# Side chains at a nanobody interface with an Ead/Ea22-like protein

The target is an Ead/Ea22-like family protein from Gammaproteobacteria.

Target sequence: MTNYTALAEYTAYSEQARDAAGRRFAYMKNLSSQLNRMAEQPDMIVHEEALQCAIADIIASENEMRAALEKANASAPLCNKPLITPDSLSRF

Starting nanobody, numbered sequentially along the chain: AVQLQASGGGFVQPGGSLRLSCAASGFTFFLAIVGWFRQAPGKEREFVSAIDLMLGTTYYADSVKGRFTISRDNSKNTVYLQMNSLRAEDTATYYCAARFGAAGFTGSPSSFKYWGQGTQVTVSS

Backbone model:
């Protein structure tokens, strides 16, 4: 059944954008906390690979969030839904 | 130099419990995904459980869901595997492993880069 195809796409991509925004937030908050610990604890080992992978996870979740948002907004006018702004994804 | 030390293995009767420990050094503990794998003689290494220490997400193989619990103690940079309701088929050498980054993470041993020495778990009457 493909009635409301645009609504189904809007709903799926909106959820994907919100989920990716949530992961982006969690990755950034965790890395920020660990960087603060490293700054305050000179004997804490700074591990380059760990930091590089944490940054890559942030970037991947941001790319997913932006791509999903673009797709949801492409469907929005076709199903009479409002455009989703990045501000609406903040904190959730 | 990432170092992982698995411990806590032993002999236990069916239905018994054990808690394995994986102590980590040489890396930032809170940025890792830490996993447990096991290998019985003549078998391939198989996924048991993992925890993403950045997100807190836990993963379990179907064969251990409801019986095993993965957890952590951040003050000790240690991951635990609580194994309850043990069965003969749980007999294996248990290894802890670590990786960084969620991209490419799977239950395959090949998705984990750093490996500890194993600890033997034997479940027998």
């Amino acid at each position: 059944m493909t009635n409301y195809t645009a609504l189904a796409e809007y709903t799926a991509y909106s959820e994907q954008a919100r989920d990716a925004a949530g992961r982006r937030f969690a990755y950034m908050k965790n890395l920020s906390s660990q960087l603060n610990r490293m700054a305050e604890q000179p004997d804490m080992i700074v591990h380059e690979e760990a930091l590089q992978c944490a940054i890559a996870d942030i970037i991947a979740s941001e790319n997913e969030m932006r791509a999903a948002l673009e797709k949801a907004n492409a469907s929005a006018p076709l199903c009479n839904k409002p455009l989703i702004t990045p501000d609406s994804l903040s904190r959730f | 130099a990432v170092q992982l030390q698995a411990s806590g293995g032993g002999f236990v009767q069916p239905g018994g419990s054990l808690r394995l420990s994986c102590a980590a050094s040489g890396f930032t503990f809170f940025l890792a995904i830490v996993g447990w794998f096991r290998q019985a003689p003549g078998k391939e290494r198989e996924f048991v459980s993992a925890i993403d220490l950045m997100l807190g997400t836990t993963y379990y193989a179907d064969s251990v869901k409801g019986r095993f619990t993965i957890s952590r103690d951040n003050s000790k940079n240690t991951v635990y595997l609580q194994m309850n309701s043990l069965r003969a088929e749980d007999t294996a050498t248990y290894y802890c492993a670590a990786r960084f980054g969620a991209a490419g993470f799977t239950g395959s041993p090949s998705s984990f880069k750093y490996w500890g020495q194993g600890t033997q778990v034997t479940v027998s009457s």

All structures and outcomes here are computed predictions, untested by experiment.

## Trial 1: L55K/F100Y/G101Y

In the starting binder, L55 of CDR2 rests on target Y27. In CDR3, F100 lies against target H47, E49, A50 and C53, and G101 grazes target C53 and D57. L55K/F100Y/G101Y comes out far behind the start in the prediction. The binder cannot be placed reliably, so there are no new contacts to read and no way to apportion blame.

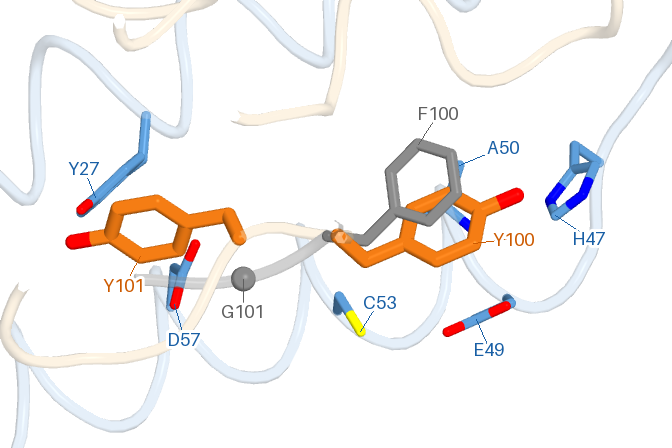
F100Y and G101Y overlaid on the earlier pose near target Y27, H47, E49, A50, C53 and D57, with old side chains gray, new ones orange and target residues blue. These views use one predicted model apiece and draw its polar contacts as dashes; the description keeps to bonds found in a majority of the models.

## Trial 2: F30R/F100A/Y114K

These substitutions replace three binder aromatics: F30 of CDR1, which touches target Q34 and R37; F100, on the patch around target A50; and Y114 of CDR3, which hydrogen-bonds to target E49. The set is predicted to destabilize the complex severely, and no dependable binding geometry emerges. Losing so much ring surface at once may be the cause.

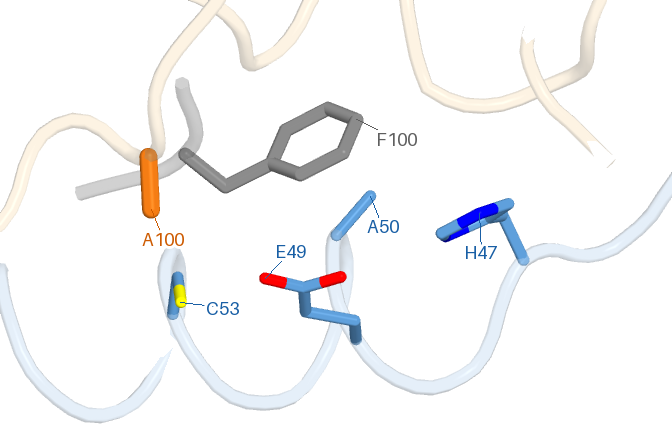
F100A overlaid on the earlier pose, beside target H47, E49, A50 and C53.

## Trial 3: L55Y/A102K/K113Y

Binder L55 leans on target Y27, while in CDR3 the backbone of A102 hydrogen-bonds to target D57 and K113 forms a salt bridge with target E49. The variant falls far behind in the prediction, with its placement uncertain. Tyrosine cannot replace the charge of K113, which may contribute, though the other substitutions could matter as much.

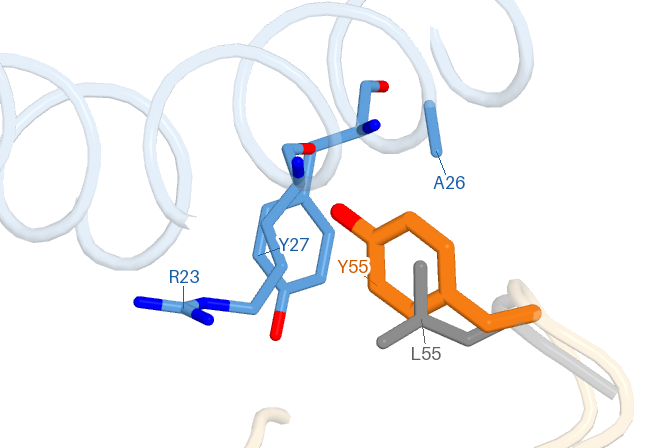
L55Y superimposed on the earlier pose, with target R23, A26 and Y27.

## Trial 4: F30N/F100Y

Binder F30, against target Q34 and R37, becomes a small amide, and F100, against target H47, E49, A50 and C53, gains a hydroxyl. The pair comes out about level in the prediction, and the start remains the running best.

Binder N30 keeps only target Q34, Y100 keeps all but target H47, and binder T28 leaves target M38. In this pose the ring at position 30 seems to contribute little. Tyrosine also looks tolerable at 100, which points suspicion in trial 1 toward L55K or G101Y.

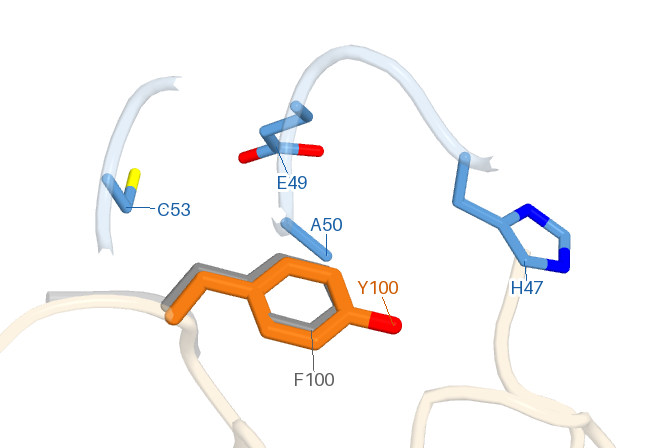
F100Y beside target H47, E49, A50 and C53.

## Trial 5: F100H/G101Y/K113D

All three sites are in CDR3: F100 covers the patch around target A50, G101 skims target C53 and D57, and K113 pairs with target E49. The prediction puts this variant far behind, without a trustworthy pose. An aspartate at 113 would face a like charge, and a tyrosine at 101 may not fit so near the target helix.

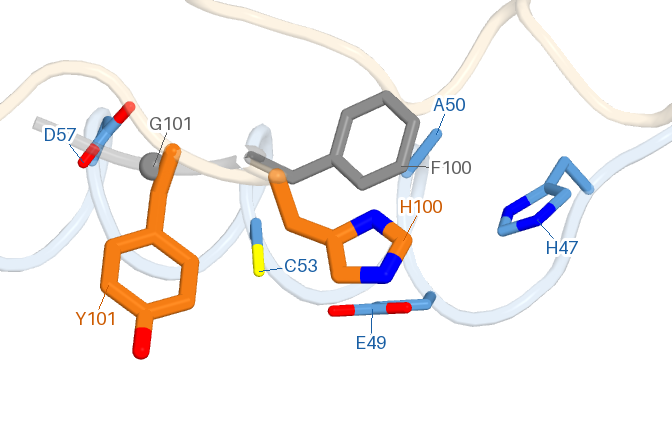
F100H and G101Y laid over the earlier pose, with target H47, E49, A50, C53 and D57.

## Trial 6: L55M/G101H

Binder L55, on target Y27, stays hydrophobic, while G101, just brushing target C53 and D57, acquires a ring. A large destabilization of the complex is predicted, and the binder's position is unresolved. Since methionine is a fairly mild replacement for leucine, I suspect the lost glycine more, but the trial does not separate them.

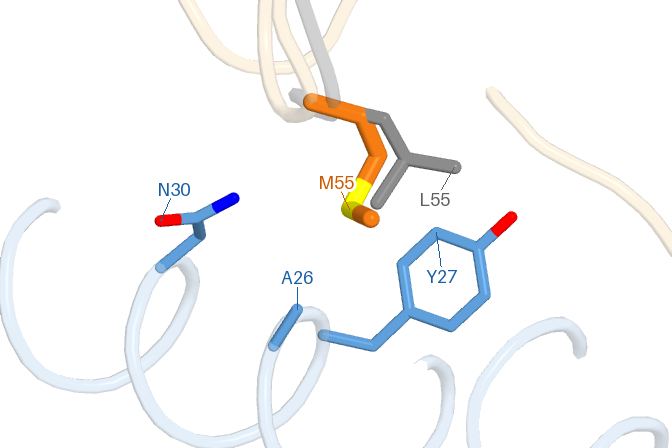
L55M with target A26, Y27 and N30.

## Trial 7: G101D/Y114L

Binder G101 sits at the edge of contact with target C53 and D57, and Y114 both lies against target E49 and hydrogen-bonds to it. G101D/Y114L lands far behind in the prediction and yields no credible pose. Plausibly the new carboxylate is repelled by target D57, and leucine has no hydroxyl to offer E49.

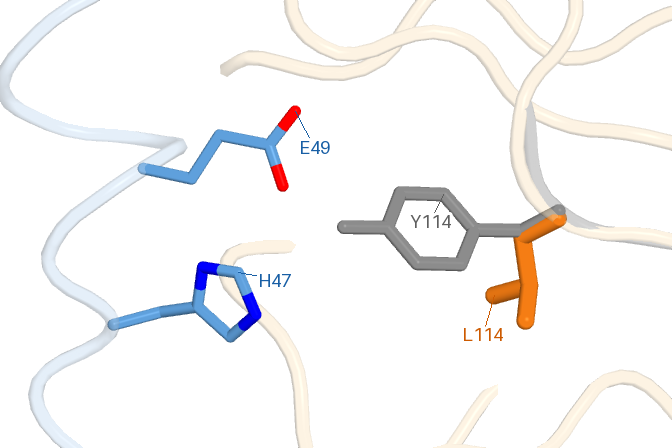
Y114L overlaid on the earlier pose, next to target H47 and E49.

## Trial 8: L55K/A102L

Binder L55 meets target Y27 with its side chain, whereas A102 holds target D57 through its backbone. Replacing both is predicted to destabilize the complex greatly, leaving no interface reliable enough to inspect. G101 is intact here, so at least one of these sites appears sensitive too. A bulkier residue at 102 might push the backbone away from D57.

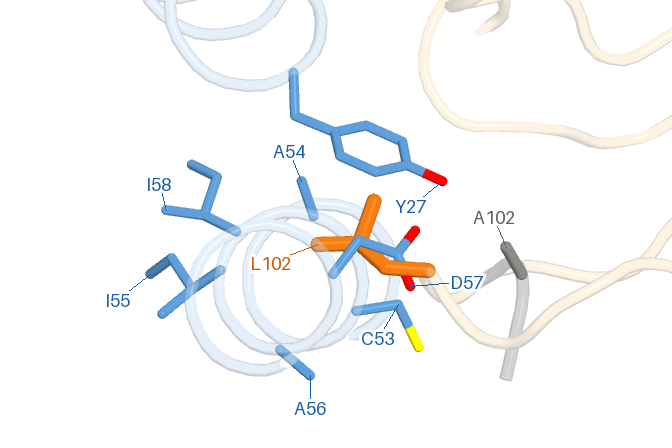
A102L placed on the earlier pose, with target Y27 and C53 through I58.

## Trial 9: F29D/M54I/G107Y

Binder F29 in CDR1 and G107 in CDR3 make no persistent contact with the target, and M54 in CDR2 touches target Y27, N30 and A54. F29D/M54I/G107Y comes out far ahead in the prediction, and all three substitutions enter the running best.

The pose shifts. Binder D29 forms a salt bridge with target R37, makes a backbone hydrogen bond to Q34, and touches Q34 and M44. Binder I54 settles on target A26, Y27 and N30, while Y107 finds no steady partner. Binder F30 gives up target R37 for the hydrophobic M38, A50 and L51, as binder T28 loses target M38 and binder L31 loses target Q34. Better burial of F30 is an attractive explanation, though no single substitution can be credited.

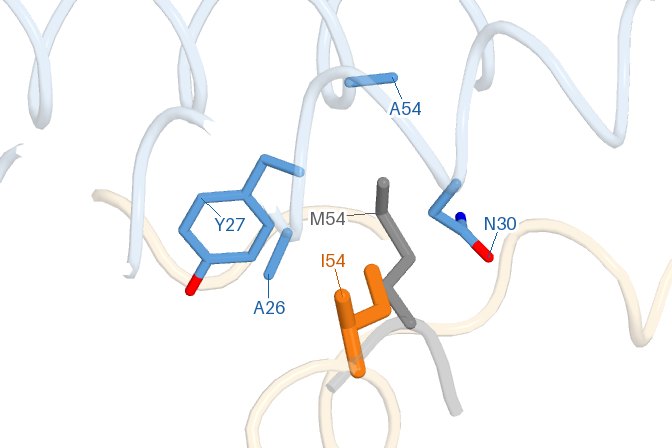
M54I among target A26, Y27, N30 and A54.

## Trial 10: D52Y/L55V/G101V

In the new running best, D52 of CDR2 hydrogen-bonds to target Y27, binder L55 contacts target R23 and Y27, and G101 still grazes target C53 and D57. The variant drops far behind in the prediction and cannot be positioned with confidence. A branched valine at 101 may crowd the helix, although both CDR2 changes could also disturb the fit around target Y27.

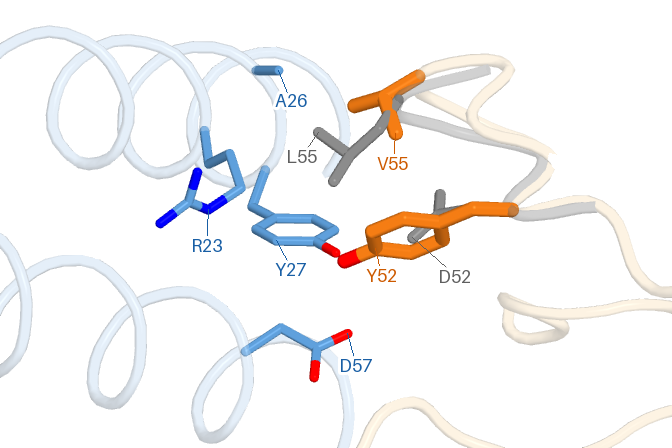
L55V and D52Y overlaid on the earlier pose, with target R23, A26, Y27 and D57.

## Trial 11: I54L/G101D/A102H

Binder I54 lies on target A26, Y27 and N30, G101 is close to target C53 and D57, and the A102 backbone bonds to D57. Together these substitutions are predicted to be strongly destabilizing, and no clear pose results. As in trial 7, placing an acid near target D57 is a likely liability, here with added bulk next door.

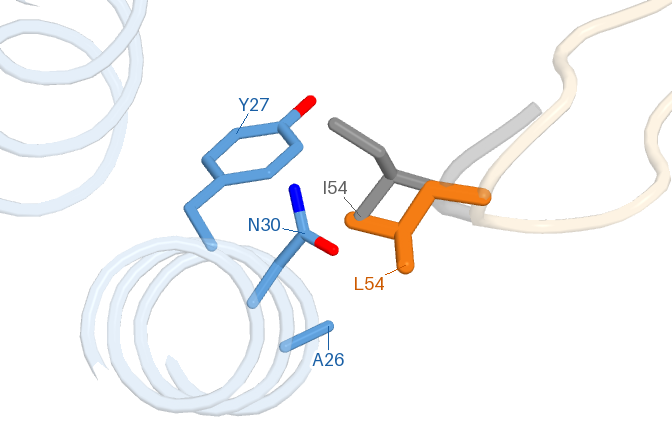
I54L beside target A26, Y27 and N30.

## Trial 12: D29S/F30W

Binder D29 engages target Q34, R37 and M44, and F30 nestles among target L31, Q34, M38, A50, L51 and A54. The prediction is essentially unchanged by D29S/F30W, so neither substitution is kept.

Binder S29 retains the backbone bond to target Q34 and hydrogen-bonds to Q34 and R37, while W30 reaches the same residues as phenylalanine. The site apparently has room for a larger ring, and the salt bridge at 29 seems dispensable, at least in this pairing.

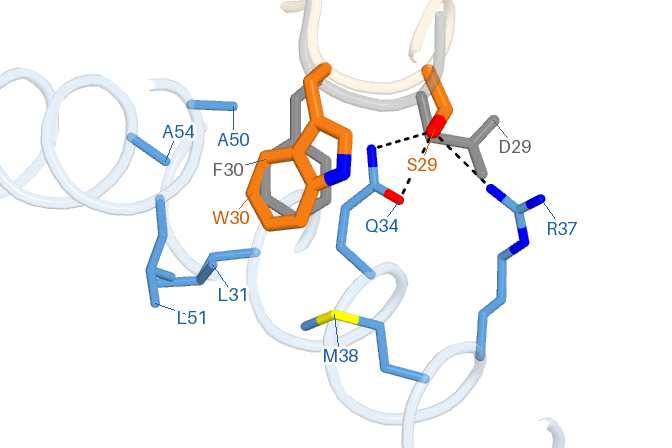
F30W and D29S with target L31, Q34, R37, M38, A50, L51 and A54.

## Trial 13: D29F/A103V

Binder D29, with its salt bridge to target R37 and contacts to Q34 and M44, returns to phenylalanine. A103 in CDR3, whose backbone bonds to target D57, becomes valine. The pair is predicted to stabilize the complex and is carried forward as the running best.

F29, which had no steady contact at the start, now spreads across target Q34, R37, M38, Q41 and M44. V103 keeps the backbone bond and also presses against target D57. Binder F27 gains target V46, while binder D52 loses its bond to target Y27. Broader packing probably outweighs the lost polar interactions, though the two substitutions are not separated. What a side chain can reach evidently depends on the pose around it.

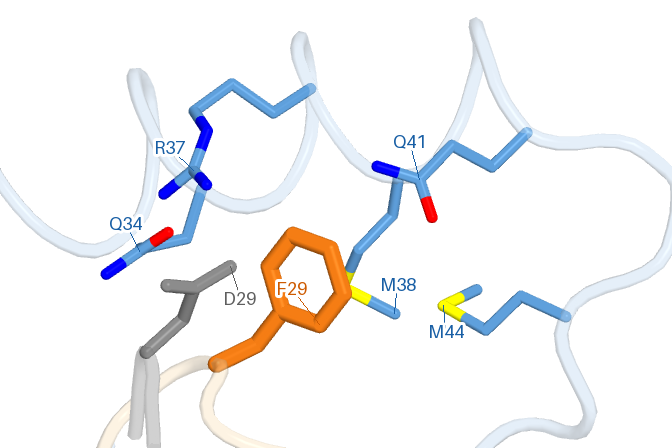
D29F with target Q34, R37, M38, Q41 and M44.

## Trial 14: F29Y/F100P/G101S

Binder F29 covers the patch around target M38, F100 now rests on target A50 and C53, and G101 lightly brushes target C53 and D57. This combination finishes far behind in the prediction.

Y29 hydrogen-bonds to the backbone of target I45 and, through its own backbone, to Q34, but packs only against Q34 and M44. P100 retains just target C53, and S101 touches C53 and bonds to D57. Binder D52 regains target Y27, but binder F27 loses target M44 and V46, and F30 loses target L31. The added hydrogen bonds apparently fail to pay for thinner packing, and proline may also distort CDR3.

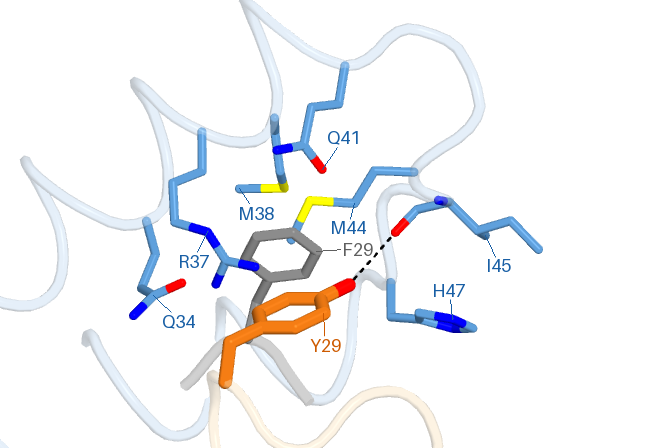
F29Y among target Q34, R37, M38, Q41, M44, I45 and H47.

## Trial 15: I54Y/Y114Q

Binder I54 fits against target A26, Y27 and N30, whereas Y114 by now only skims target H47 and E49. The substitutions are predicted to destabilize the complex by a wide margin.

Y54 loses target A26 and hydrogen-bonds to Q34, and Q114 has no lasting contact. The backbone of binder F30 also bonds to target Q34, while binder F27 loses target V46. Position 54 may prefer a compact side chain, but these modest changes do not explain so large a drop.

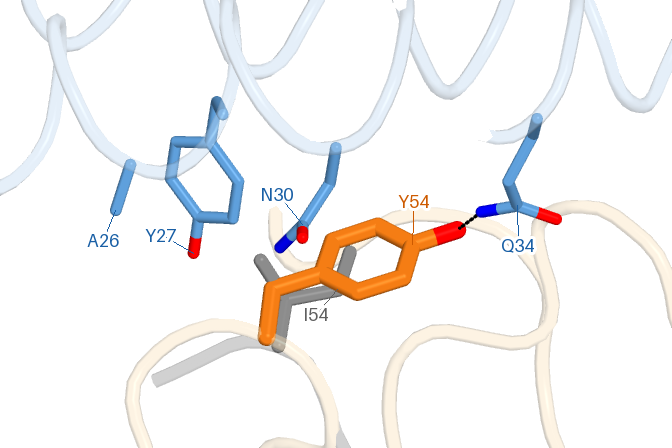
I54Y with target A26, Y27, N30 and Q34.

## Trial 16: F29D/F100L/V103A

Binder F29 spans target Q34, R37, M38, Q41 and M44, F100 meets target A50 and C53, and V103 holds target D57. The variant comes out behind in the prediction.

D29 recovers its salt bridge to target R37 and backbone bond to Q34, L100 touches target E49 and C53, and A103 keeps both interactions with D57. Binder D52 again bonds to target Y27. As in trial 14, binder F27 loses target M44 and V46 and F30 loses target L31, so looser CDR1 packing is a plausible cost.

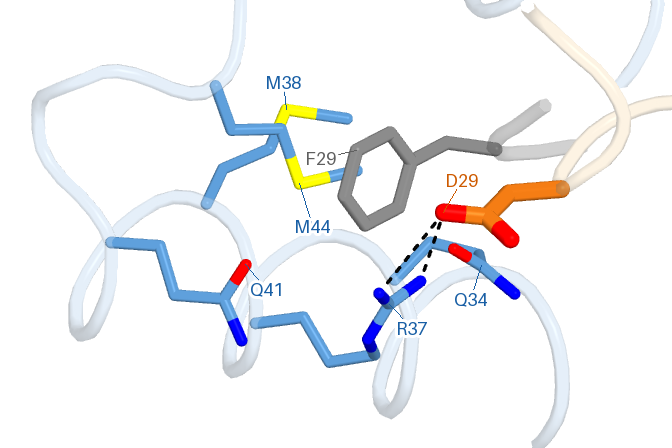
F29D beside target Q34, R37, M38, Q41 and M44.

## Trial 17: F100L/V103A/S111G

Within CDR3, F100 sits on target A50 and C53, V103 engages target D57, and S111 has no regular partner. These substitutions are predicted to destabilize the complex.

L100 reaches target E49, A50 and C53, A103 preserves the D57 contacts, and G111 stays unengaged. Farther away, binder F27 loses target M44, V46 and A50, although binder F29, F30 and D52 pick up target S33, H47 and Y27, respectively. CDR1 itself is unedited, which suggests that CDR3 helps determine how it seats.

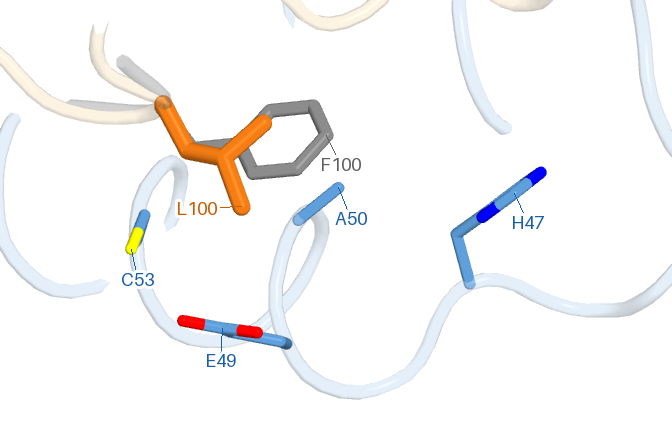
F100L with target H47, E49, A50 and C53.

## Trial 18: L55F/F100I

Binder L55 lies along target R23 and Y27, and F100 along target A50 and C53. L55F/F100I ends up far behind in the prediction.

F55 contacts target G22, R23 and A26 but no longer Y27, and I100 touches target E49, A50 and C53. Binder F27 loses target V46 and A50, F30 trades target L31 for H47, and D52 regains target Y27. Either substitution might tilt the binder enough to unsettle CDR1.

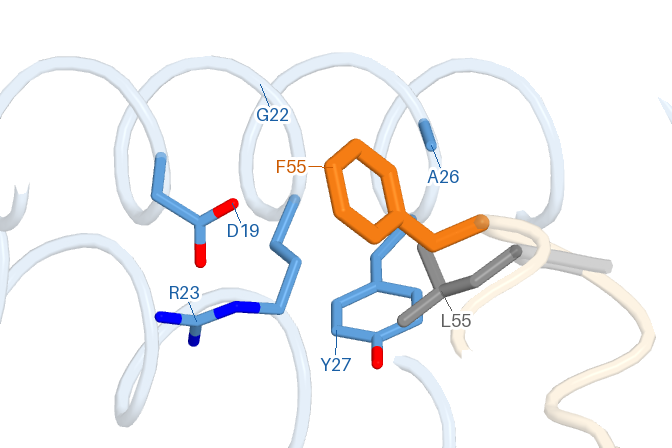
L55F near target D19, G22, R23, A26 and Y27.

## What this target wants from a binder

The best design overall comes from trial 13. It differs from the start by M54I/A103V/G107Y and comes out far ahead of it in the prediction, with an interface modelled at moderate confidence.

Final sequence: AVQLQASGGGFVQPGGSLRLSCAASGFTFFLAIVGWFRQAPGKEREFVSAIDLILGTTYYADSVKGRFTISRDNSKNTVYLQMNSLRAEDTATYYCAARFGAVGFTYSPSSFKYWGQGTQVTVSS

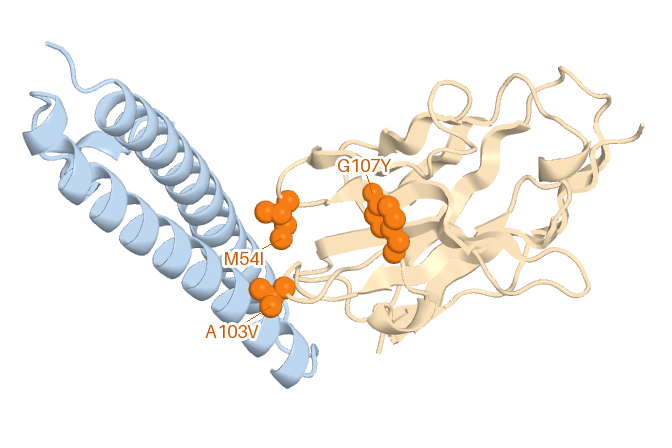
The whole final complex, with the target pale blue, the binder pale orange and side chains that differ from the start as orange spheres.

The predictions favor an aromatic CDR1 spread over the target's helices and the loop between them. Binder F27 covers target M38, M44, V46, H47 and A50; F29 covers Q34, R37, M38, Q41 and M44; and F30 sits among target L31, Q34, L35, M38, A50, L51 and A54, where tryptophan also appears acceptable. In CDR2, they favor aliphatic I54 and L55 around target Y27.

In CDR3, the preferred arrangement is a phenyl ring at 100 against target A50 and C53, glycine at 101, small residues at 102 and 103 whose backbones bond to target D57, and lysine at 113 opposite target E49. Binder Y107 is carried along without a demonstrated role.

The predictions argue against replacing binder G101 or L55, enlarging A102, removing the charge at 113 or the tyrosine at 114, or putting a nonaromatic residue at 100, with the caveat that each was tried only alongside other substitutions. They also disfavor variants that gain hydrogen bonds while giving up CDR1 packing.